Researcher: The surface this nanobody covers is a mostly helical patch, with one short loop, on a YxcD family protein from Alicyclobacillus.

The target sequence is MFGRNRRDFELSEPDIADACCDFIANRLGCMPQDVLVQLTFSDEDGFGAEITVRGIREKPMQQLDLIDAIQEYVADRDRFRGGDSGVTHVELQFAEHRGVYAIVQFL

The starting nanobody is QVQLVESGGGLVQAGGSLRLSCAASGRTEGIKLMGWFRQAPGKEREFVAVVGWGSGYTDYAHSVKGRFTISRDNAKNTVYLQMNSLKPEDTAVYYCAVLGYNPDYEYYLYWGQGTQVTVSS

Structure prediction before any mutation:
């Protein structure tokens, strides 16, 4: 059983973009810095991301892909410090002055 | 598959500064995090600092916040640790570490051989 208290926190748009870069790079076998991410939000389509790798447009990320990327990103940070990865709940949000951000809760 | 080479350790008086470097080579495509740990004689290895390879996210052990700064040079696959206001309690072997994933989404964590930092009174 995971016995460590964890607080909710937020990921900014740059953090989410970084999580997406890592997610794509790992799956394509390239460097994260080769990946360009443009986070998207609309009332019709919800959250997503446009992906370009070394100037070539790739398949866009869907909302579930963003959630997966964020969960992996948080788990990697926790594992590096010597923690055990916990289960997280991720809520994507949009605000005009902030852009896309996420609220992450450890369960 | 990833080789880590540390440098910059040495002997310094309390209040002084040192800058550690760690260069990664080999299969570096999947690097996600790099950072530093340390181990003093008779103690367990402890986390010091980490930097994210994408966004530049950083985090620090409480004992070094405000005194140590981690930074990176992605073009050289190198991470640095600037250590200021050093105390005798900072005396330890400092290890570079890298966390990444290979194309099969398998986790790896590699360690350097360590560099000695000794802070005298």
């Amino acid at each position: 059983m995971f016995g460590r208290n964890r607080r909710d926190f937020e990921l900014s748009e740059p953090d989410i973009a970084d999580a997406c870069c890592d997610f794509i790079a790992n799956r394509l076998g390239c460097m994260p810095q080769d990946v360009l991410v443009q986070l998207t939000f609309s009332d019709e389509d919800g959250f997503g991301a446009e992906i370009t790798v070394r100037g070539i447009r790739e398949k866009p990320m869907q909302q579930l892909d963003l959630i997966d990327a964020i969960q992996e990103y948080v788990a990697d940070r926790d594992r590096f410090r010597g923690g055990d990865s916990g289960v997280t709940h991720v809520e994507l949000q949009f605000a005009e002055h902030r852009g896309v951000y996420a609220i992450v809760q450890f369960l | 598959q990833v080789q880590l080479v540390e440098s910059g350790g040495g002997l310094v008086q309390a209040g002084g500064s040192l800058r550690l470097s760690c260069a990664a080579s080999g299969r570096t495509e999947g690097i996600k995090l790099m950072g530093w740990f340390r181990q003093a004689p008779g103690k367990e290895r402890e986390f010091v600092a980490v930097v994210g390879w994408g966004s530049g996210y950083t985090d620090y052990a409480h004992s070094v916040k405000g005194r140590f700064t981690i930074s990176r040079d992605n073009a050289k696959n190198t991470v640095y640790l600037q250590m200021n206001s050093l105390k005798p309690e900072d005396t330890a072997v400092y290890y570079c570490a890298v966390l990444g994933y290979n194309p099969d989404y398998e986790y790896y964590l590699y360690w350097g051989q360590g560099t000695q930092v000794t802070v005298s009174s």

Modeller: Every structure and binding effect here comes from computation, not from experiment. Numbering is sequential along each chain and follows no antibody scheme. Each design is compared with the baseline, the best one so far, and mutations are always in the binder.

Researcher: Take E29F with L99I. E29 in CDR1 rests on target M31, and L99 in CDR3 lies against target D76, R79 and F80.

Modeller: The pair is predicted to impair binding, so the start remains the baseline. No reliable pose emerges, which leaves the cause open.

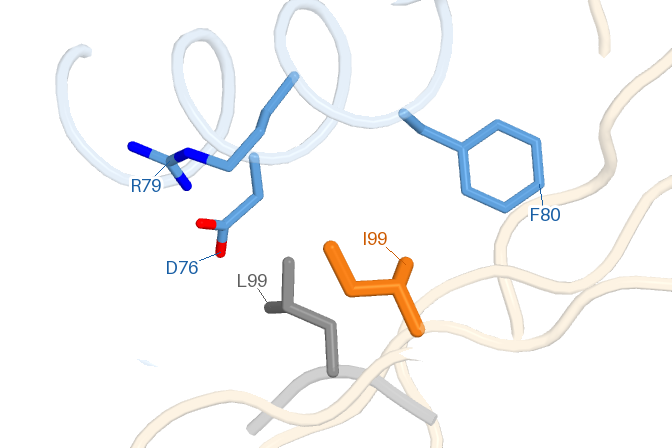
L99I is shown near target D76, R79 and F80, with the old side chain gray, the new one orange and target residues blue. In every panel, a dashed line is a polar contact in that particular model; a bond that most other predictions lack is treated as absent in the text.

Researcher: What about D59E with Y105F? D59 in CDR2 forms a salt bridge with target R81, and Y105 in CDR3 leans on target N26.

Modeller: Predicted affinity is about the same, and neither is kept. E59 retains the bridge and lies along R81, suggesting that either acid suits this spot. F105 only grazes N26.

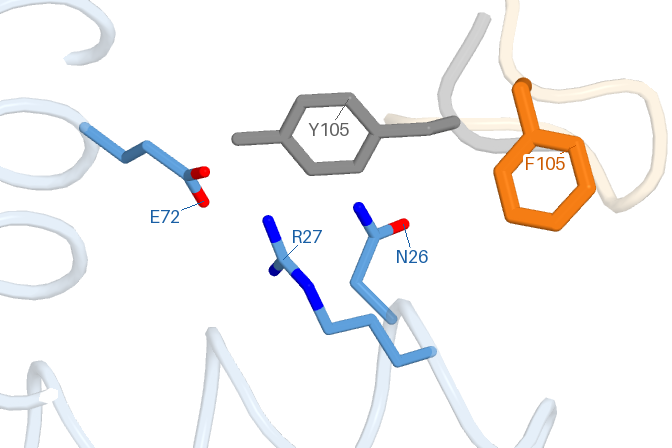
Y105F is shown with target N26, R27 and E72.

Researcher: And M34L with G54N? M34 in CDR1 just brushes target F80, as G54 in CDR2 does target D18.

Modeller: These are expected to hurt and are dropped. The binder cannot be placed with confidence, so contacts offer no explanation.

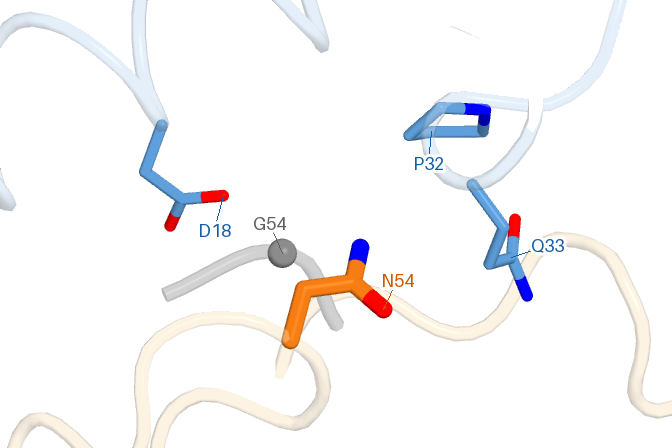
G54N is shown with target D18, P32 and Q33.

Researcher: Next come S55T and L109P. S55 in CDR2 hydrogen-bonds to target D18 and Y73, and L109 in CDR3 touches target F80.

Modeller: Predicted binding hardly moves, and the baseline stays. T55 bonds to target D15 and D18 and touches P14, but loses Y73, perhaps an even trade. P109 still meets F80, and binder Y101 picks up target A25.

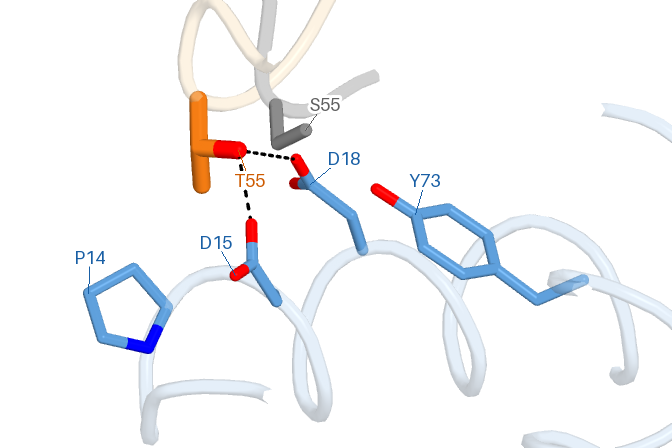
S55T is shown with target P14, D15, D18 and Y73.

Researcher: How do P103V and Y107R fare in CDR3? P103 has no lasting contact, while Y107 lies against target R79.

Modeller: They are predicted to improve binding and become part of the baseline. R107 forms a salt bridge with target D76, a plausible source of the gain since V103 still makes no steady contact. The pose also shifts, though: binder S55 moves its hydrogen bonding from target D18 to D15, binder Y105 reaches target C30, and binder E29 leaves target M31.

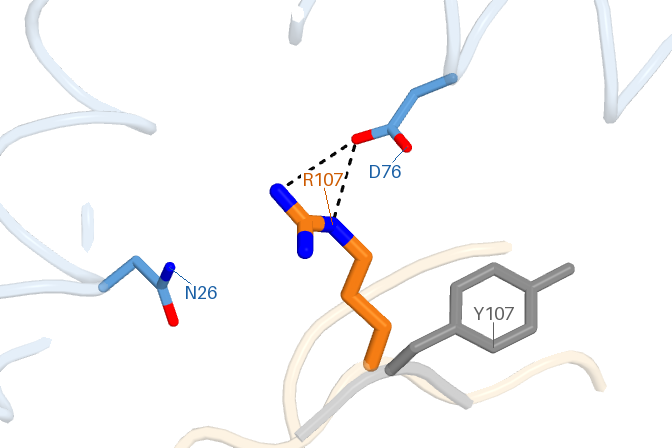
Y107R is shown with target N26 and D76, the old binder laid onto the new pose.

Researcher: Consider K32Y with Y105D. K32 in CDR1 pairs with target D22. Y105 lies on target G29 and C30, hydrogen-bonding to the G29 backbone.

Modeller: Predicted affinity decreases sharply, so both are discarded. There is no trustworthy pose, but removing a positive charge and adding a negative one probably suits this acidic region poorly.

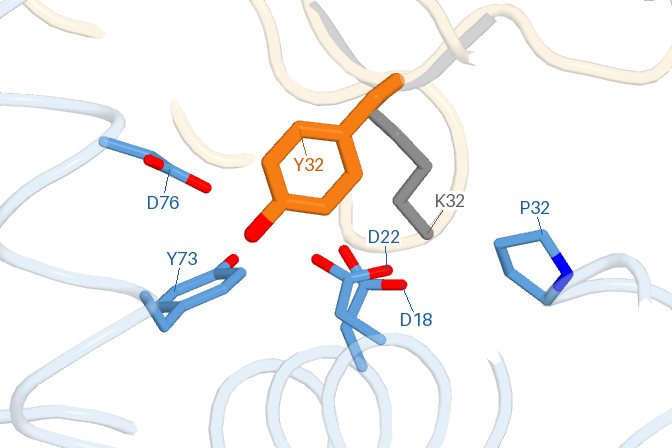
K32Y is overlaid on the earlier pose, near target D18, D22 and D76.

Researcher: What of Y57F with L109D? Y57 in CDR2 rests on target R77, and L109 on target F80.

Modeller: They are expected to make little difference, and the baseline holds. F57 touches target Y73 as well as R77, while D109 loses steady contact. The leucine's contact with F80 may be dispensable, unless F57 compensates.

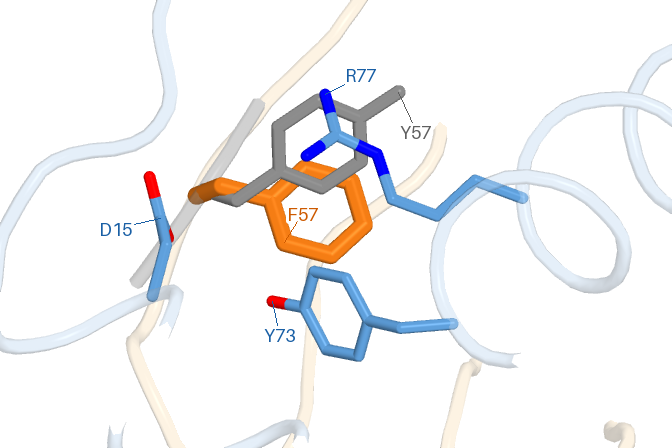
Y57F is shown with target D15, Y73 and R77.

Researcher: Suppose K32Y comes with N102R. K32 has its salt bridge to target D22, and N102 in CDR3 has no regular partner.

Modeller: This design is predicted to destabilize the complex greatly and is set aside, with no dependable pose. K32Y has now fared badly with two different companions, which points to the lost lysine without isolating it.

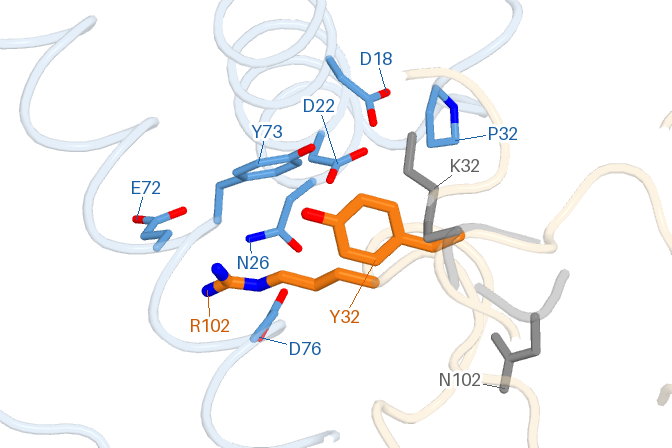
K32Y and N102R are overlaid on the earlier pose, near target D18, D22, N26 and D76.

Researcher: And G54A with S55A? G54 skims target D18. S55 sits against target P14, D15 and D18 and hydrogen-bonds to D15 and Y73.

Modeller: Predicted affinity decreases, and neither is retained. A54 still only skims D18. A55 touches P14 and D18 but has no hydroxyl for hydrogen bonding, the likely cost. Elsewhere, binder Y57 gains a bond to target R77, and binder Y105 leaves target C30.

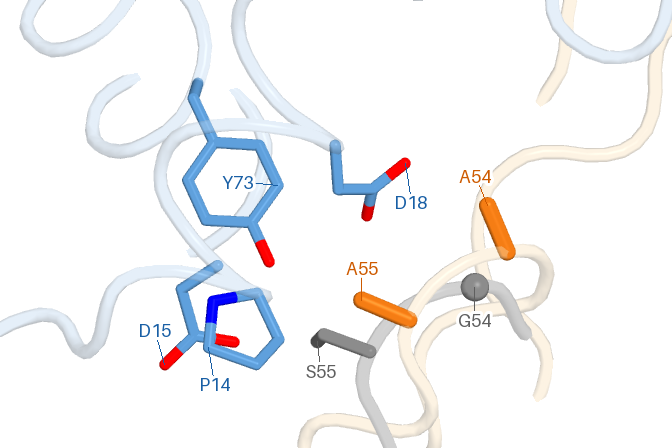
S55A and G54A are shown with target P14, D15, D18 and Y73.

Researcher: Now M34F, G54S, S55T and Y57W arrive together. M34 grazes target F80 and G54 target D18, S55 bonds to target D15 and Y73, and Y57 rests on target R77.

Modeller: The set is predicted to stabilize the complex and gives a new baseline. S54 hydrogen-bonds to D18, T55 keeps the D15 bond, and W57 takes over the Y73 bond while lying on R77. F34 remains marginal, and binder L33 loses R77. The wider hydrogen-bond network in CDR2 may explain the gain, though no single mutation can be credited.

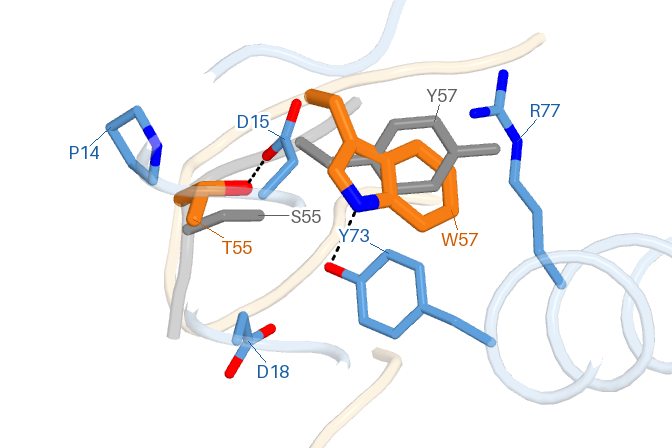
S55T and Y57W are shown with target P14, D15, D18, Y73 and R77.

Researcher: What do K32Y and Y105D do on this baseline? K32 now bridges target D18 and D22. Y105 touches target A25 and N26 and bonds to the backbone of D22 and N26.

Modeller: They are again expected to hurt badly and are rejected. No clear pose forms, and the same charge mismatch is the probable cause, perhaps compounded by the loss of Y105's ring.

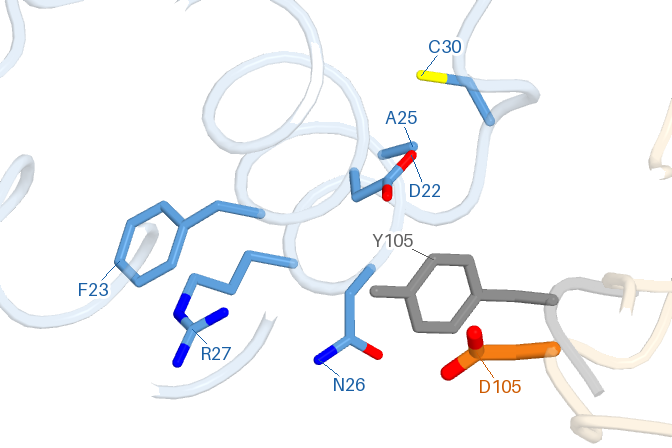
Y105D is overlaid on the earlier pose, near target D22, A25 and N26.

Researcher: How about L33R with T55L? L33 in CDR1 contacts target F80, while T55 nestles against target P14, D15 and D18, bonding to D15.

Modeller: Together they are predicted to impair binding severely, so the baseline stands. The placement is uncertain, but a charge beside the F80 ring and a greasy side chain between aspartates could each be costly.

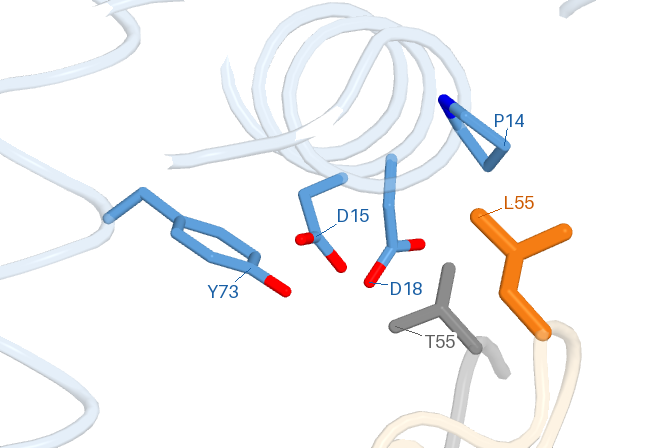
T55L is shown with target P14, D15, D18 and Y73.

Researcher: Then G30M with A97V? G30 in CDR1 scarcely reaches target M31, and A97 in CDR3 sits against target F80.

Modeller: Predicted affinity decreases steeply, and both are dropped. M30 settles on M31 and V97 still meets F80. Binder L99, Y101 and Y105 gain contacts with target D76, P32 and M31 respectively, although Y101 loses a hydrogen bond to D76. These contacts hardly explain so large a fall; valine may crowd F80.

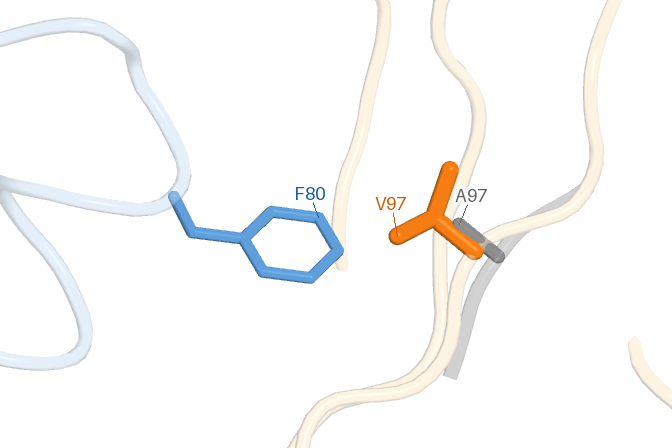
A97V is shown with target F80.

Researcher: What happens with S54G and Y105A? S54 bonds to target D18, and Y105 lies on target A25 and N26, bonding to the D22 and N26 backbone.

Modeller: They are predicted to destabilize the complex and are not kept. Those hydrogen bonds vanish, which may account for it, and A105 touches only target G29. Among other rearrangements, binder K32 switches from target D18 to D76, and binder Y101 loses its D76 bond.

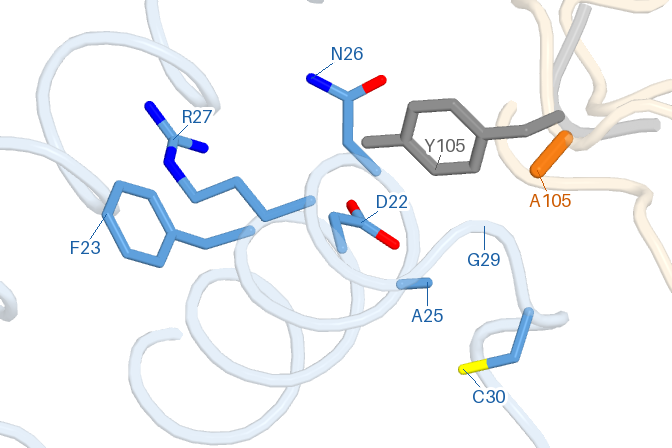
Y105A is shown with target D22, A25, N26 and G29.

Researcher: And L99A with N102E? L99 rests on target F80, and N102 only brushes target M31.

Modeller: Predicted affinity increases, and both join the baseline. A99 still touches F80, while E102 has no stable partner. The contacts give no clear reason, although a smaller side chain may let F80 seat more comfortably.

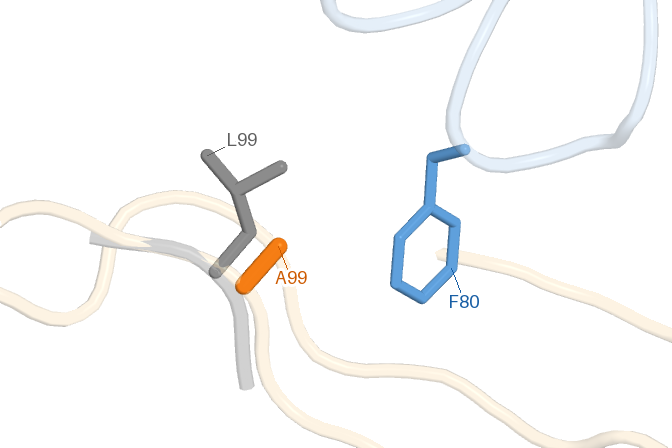
L99A is shown with target F80.

Researcher: Take L33M with Y101F. L33 touches target F80, and Y101 in CDR3 hydrogen-bonds to target D76.

Modeller: These are expected to help and are carried forward. M33 spans target D76, R77 and F80. F101 gives up the bond and lies on target D22 and P32, while binder Y105 bonds to the backbone of target G29. Broader packing by the flexible methionine and the ring seems to outweigh the lost bond.

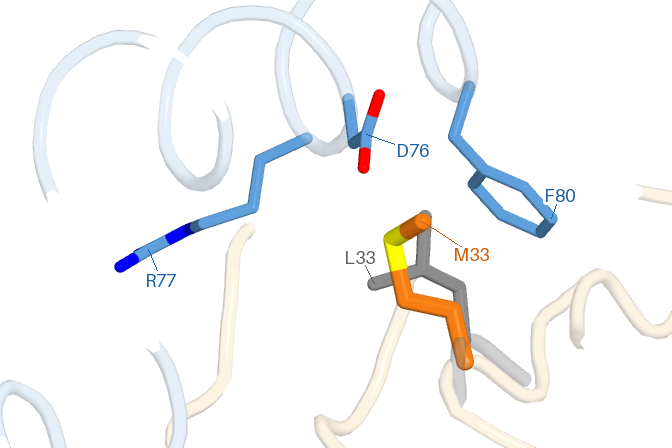
L33M is shown with target D76, R77 and F80.

Researcher: What about K32E, M33I, D59N and F101K? K32 bridges target D18 and D22, and D59 target R81. M33 covers target D76, R77 and F80, and F101 target D22 and P32.

Modeller: The combination is predicted to impair binding greatly and is discarded. Without a credible pose the cause is uncertain, but E32 would face two aspartates, and neutral N59 cannot form a salt bridge.

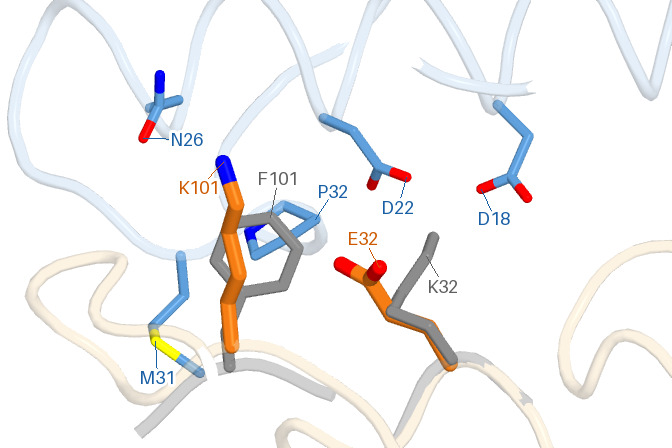
F101K and K32E are overlaid on the earlier pose, near target D18, D22 and P32.

Researcher: And D59Y with A97E? D59 pairs with target R81, and A97 adjoins target F80.

Modeller: A large decrease in predicted affinity leaves the baseline unchanged. No convincing arrangement appears. Tyrosine would forfeit the charge pair, and glutamate might bury a charge against F80.

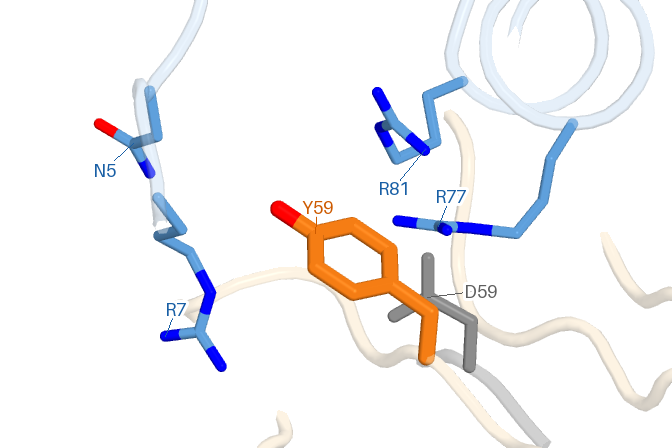
D59Y is shown with target N5, R7, R77 and R81.

Researcher: How do M33V and Y105L fare? M33 reaches target D76, R77 and F80. Y105 lies on target G29 and C30 and bonds to the G29 backbone.

Modeller: They are predicted to destabilize the complex severely, and neither stays. V33 reaches only F80, L105 keeps the loop contacts without the bond, and binder framework residue F47 loses F80. Shorter reach and the missing hydroxyl may both contribute.

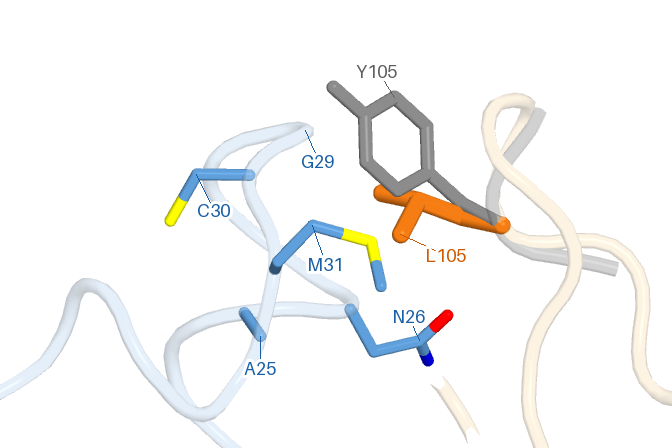
Y105L is shown with target N26, G29 and C30.

Researcher: Which design is best overall?

Modeller: The one carrying L33M, M34F, G54S, S55T, Y57W, L99A, Y101F, N102E, P103V and Y107R. It is predicted to bind far better than the start, with a confidently modelled interface.

Its sequence is QVQLVESGGGLVQAGGSLRLSCAASGRTEGIKMFGWFRQAPGKEREFVAVVGWSTGWTDYAHSVKGRFTISRDNAKNTVYLQMNSLKPEDTAVYYCAVAGFEVDYERYLYWGQGTQVTVSS

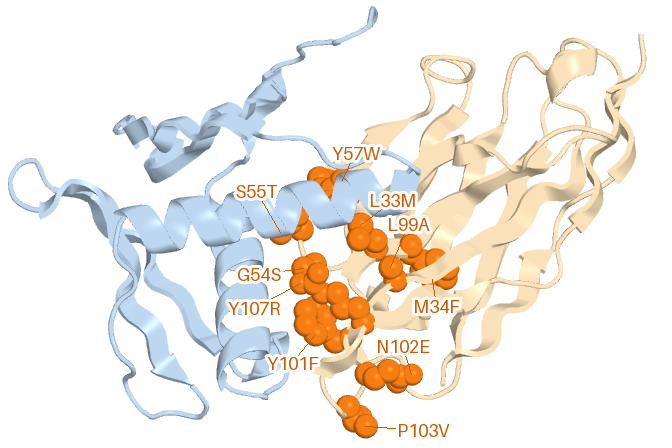
The final complex shows the target pale blue and the binder pale orange, with side chains that differ from the start as orange spheres.

Researcher: So what does this target want from a binder?

Modeller: The mutations come in groups, so preferences at single positions are inferred. The predictions favor a nonpolar cradle for target F80, built from binder F37, F47 and V50, a long, flexible M33, and small alanines at 97 and 99. Binder L109 joins it but appears tolerant of change.

Around that, they favor complementary charges: binder K32 against target D18 and D22, R107 against target D76, and an acid at 59 against target R81. In CDR2 they favor small hydroxyl side chains at 54 and 55 for target D18 and D15, and an aromatic at 57 on target R77, with tryptophan also bonding to target Y73. In CDR3, F101 covers target D22 and P32, and Y105 holds the target loop at G29 and C30.

They disfavor designs that replace the lysine at 32, put arginine or a beta-branched residue at 33, enlarge 97, strip the hydroxyls from 54 and 55, or remove the ring at 105.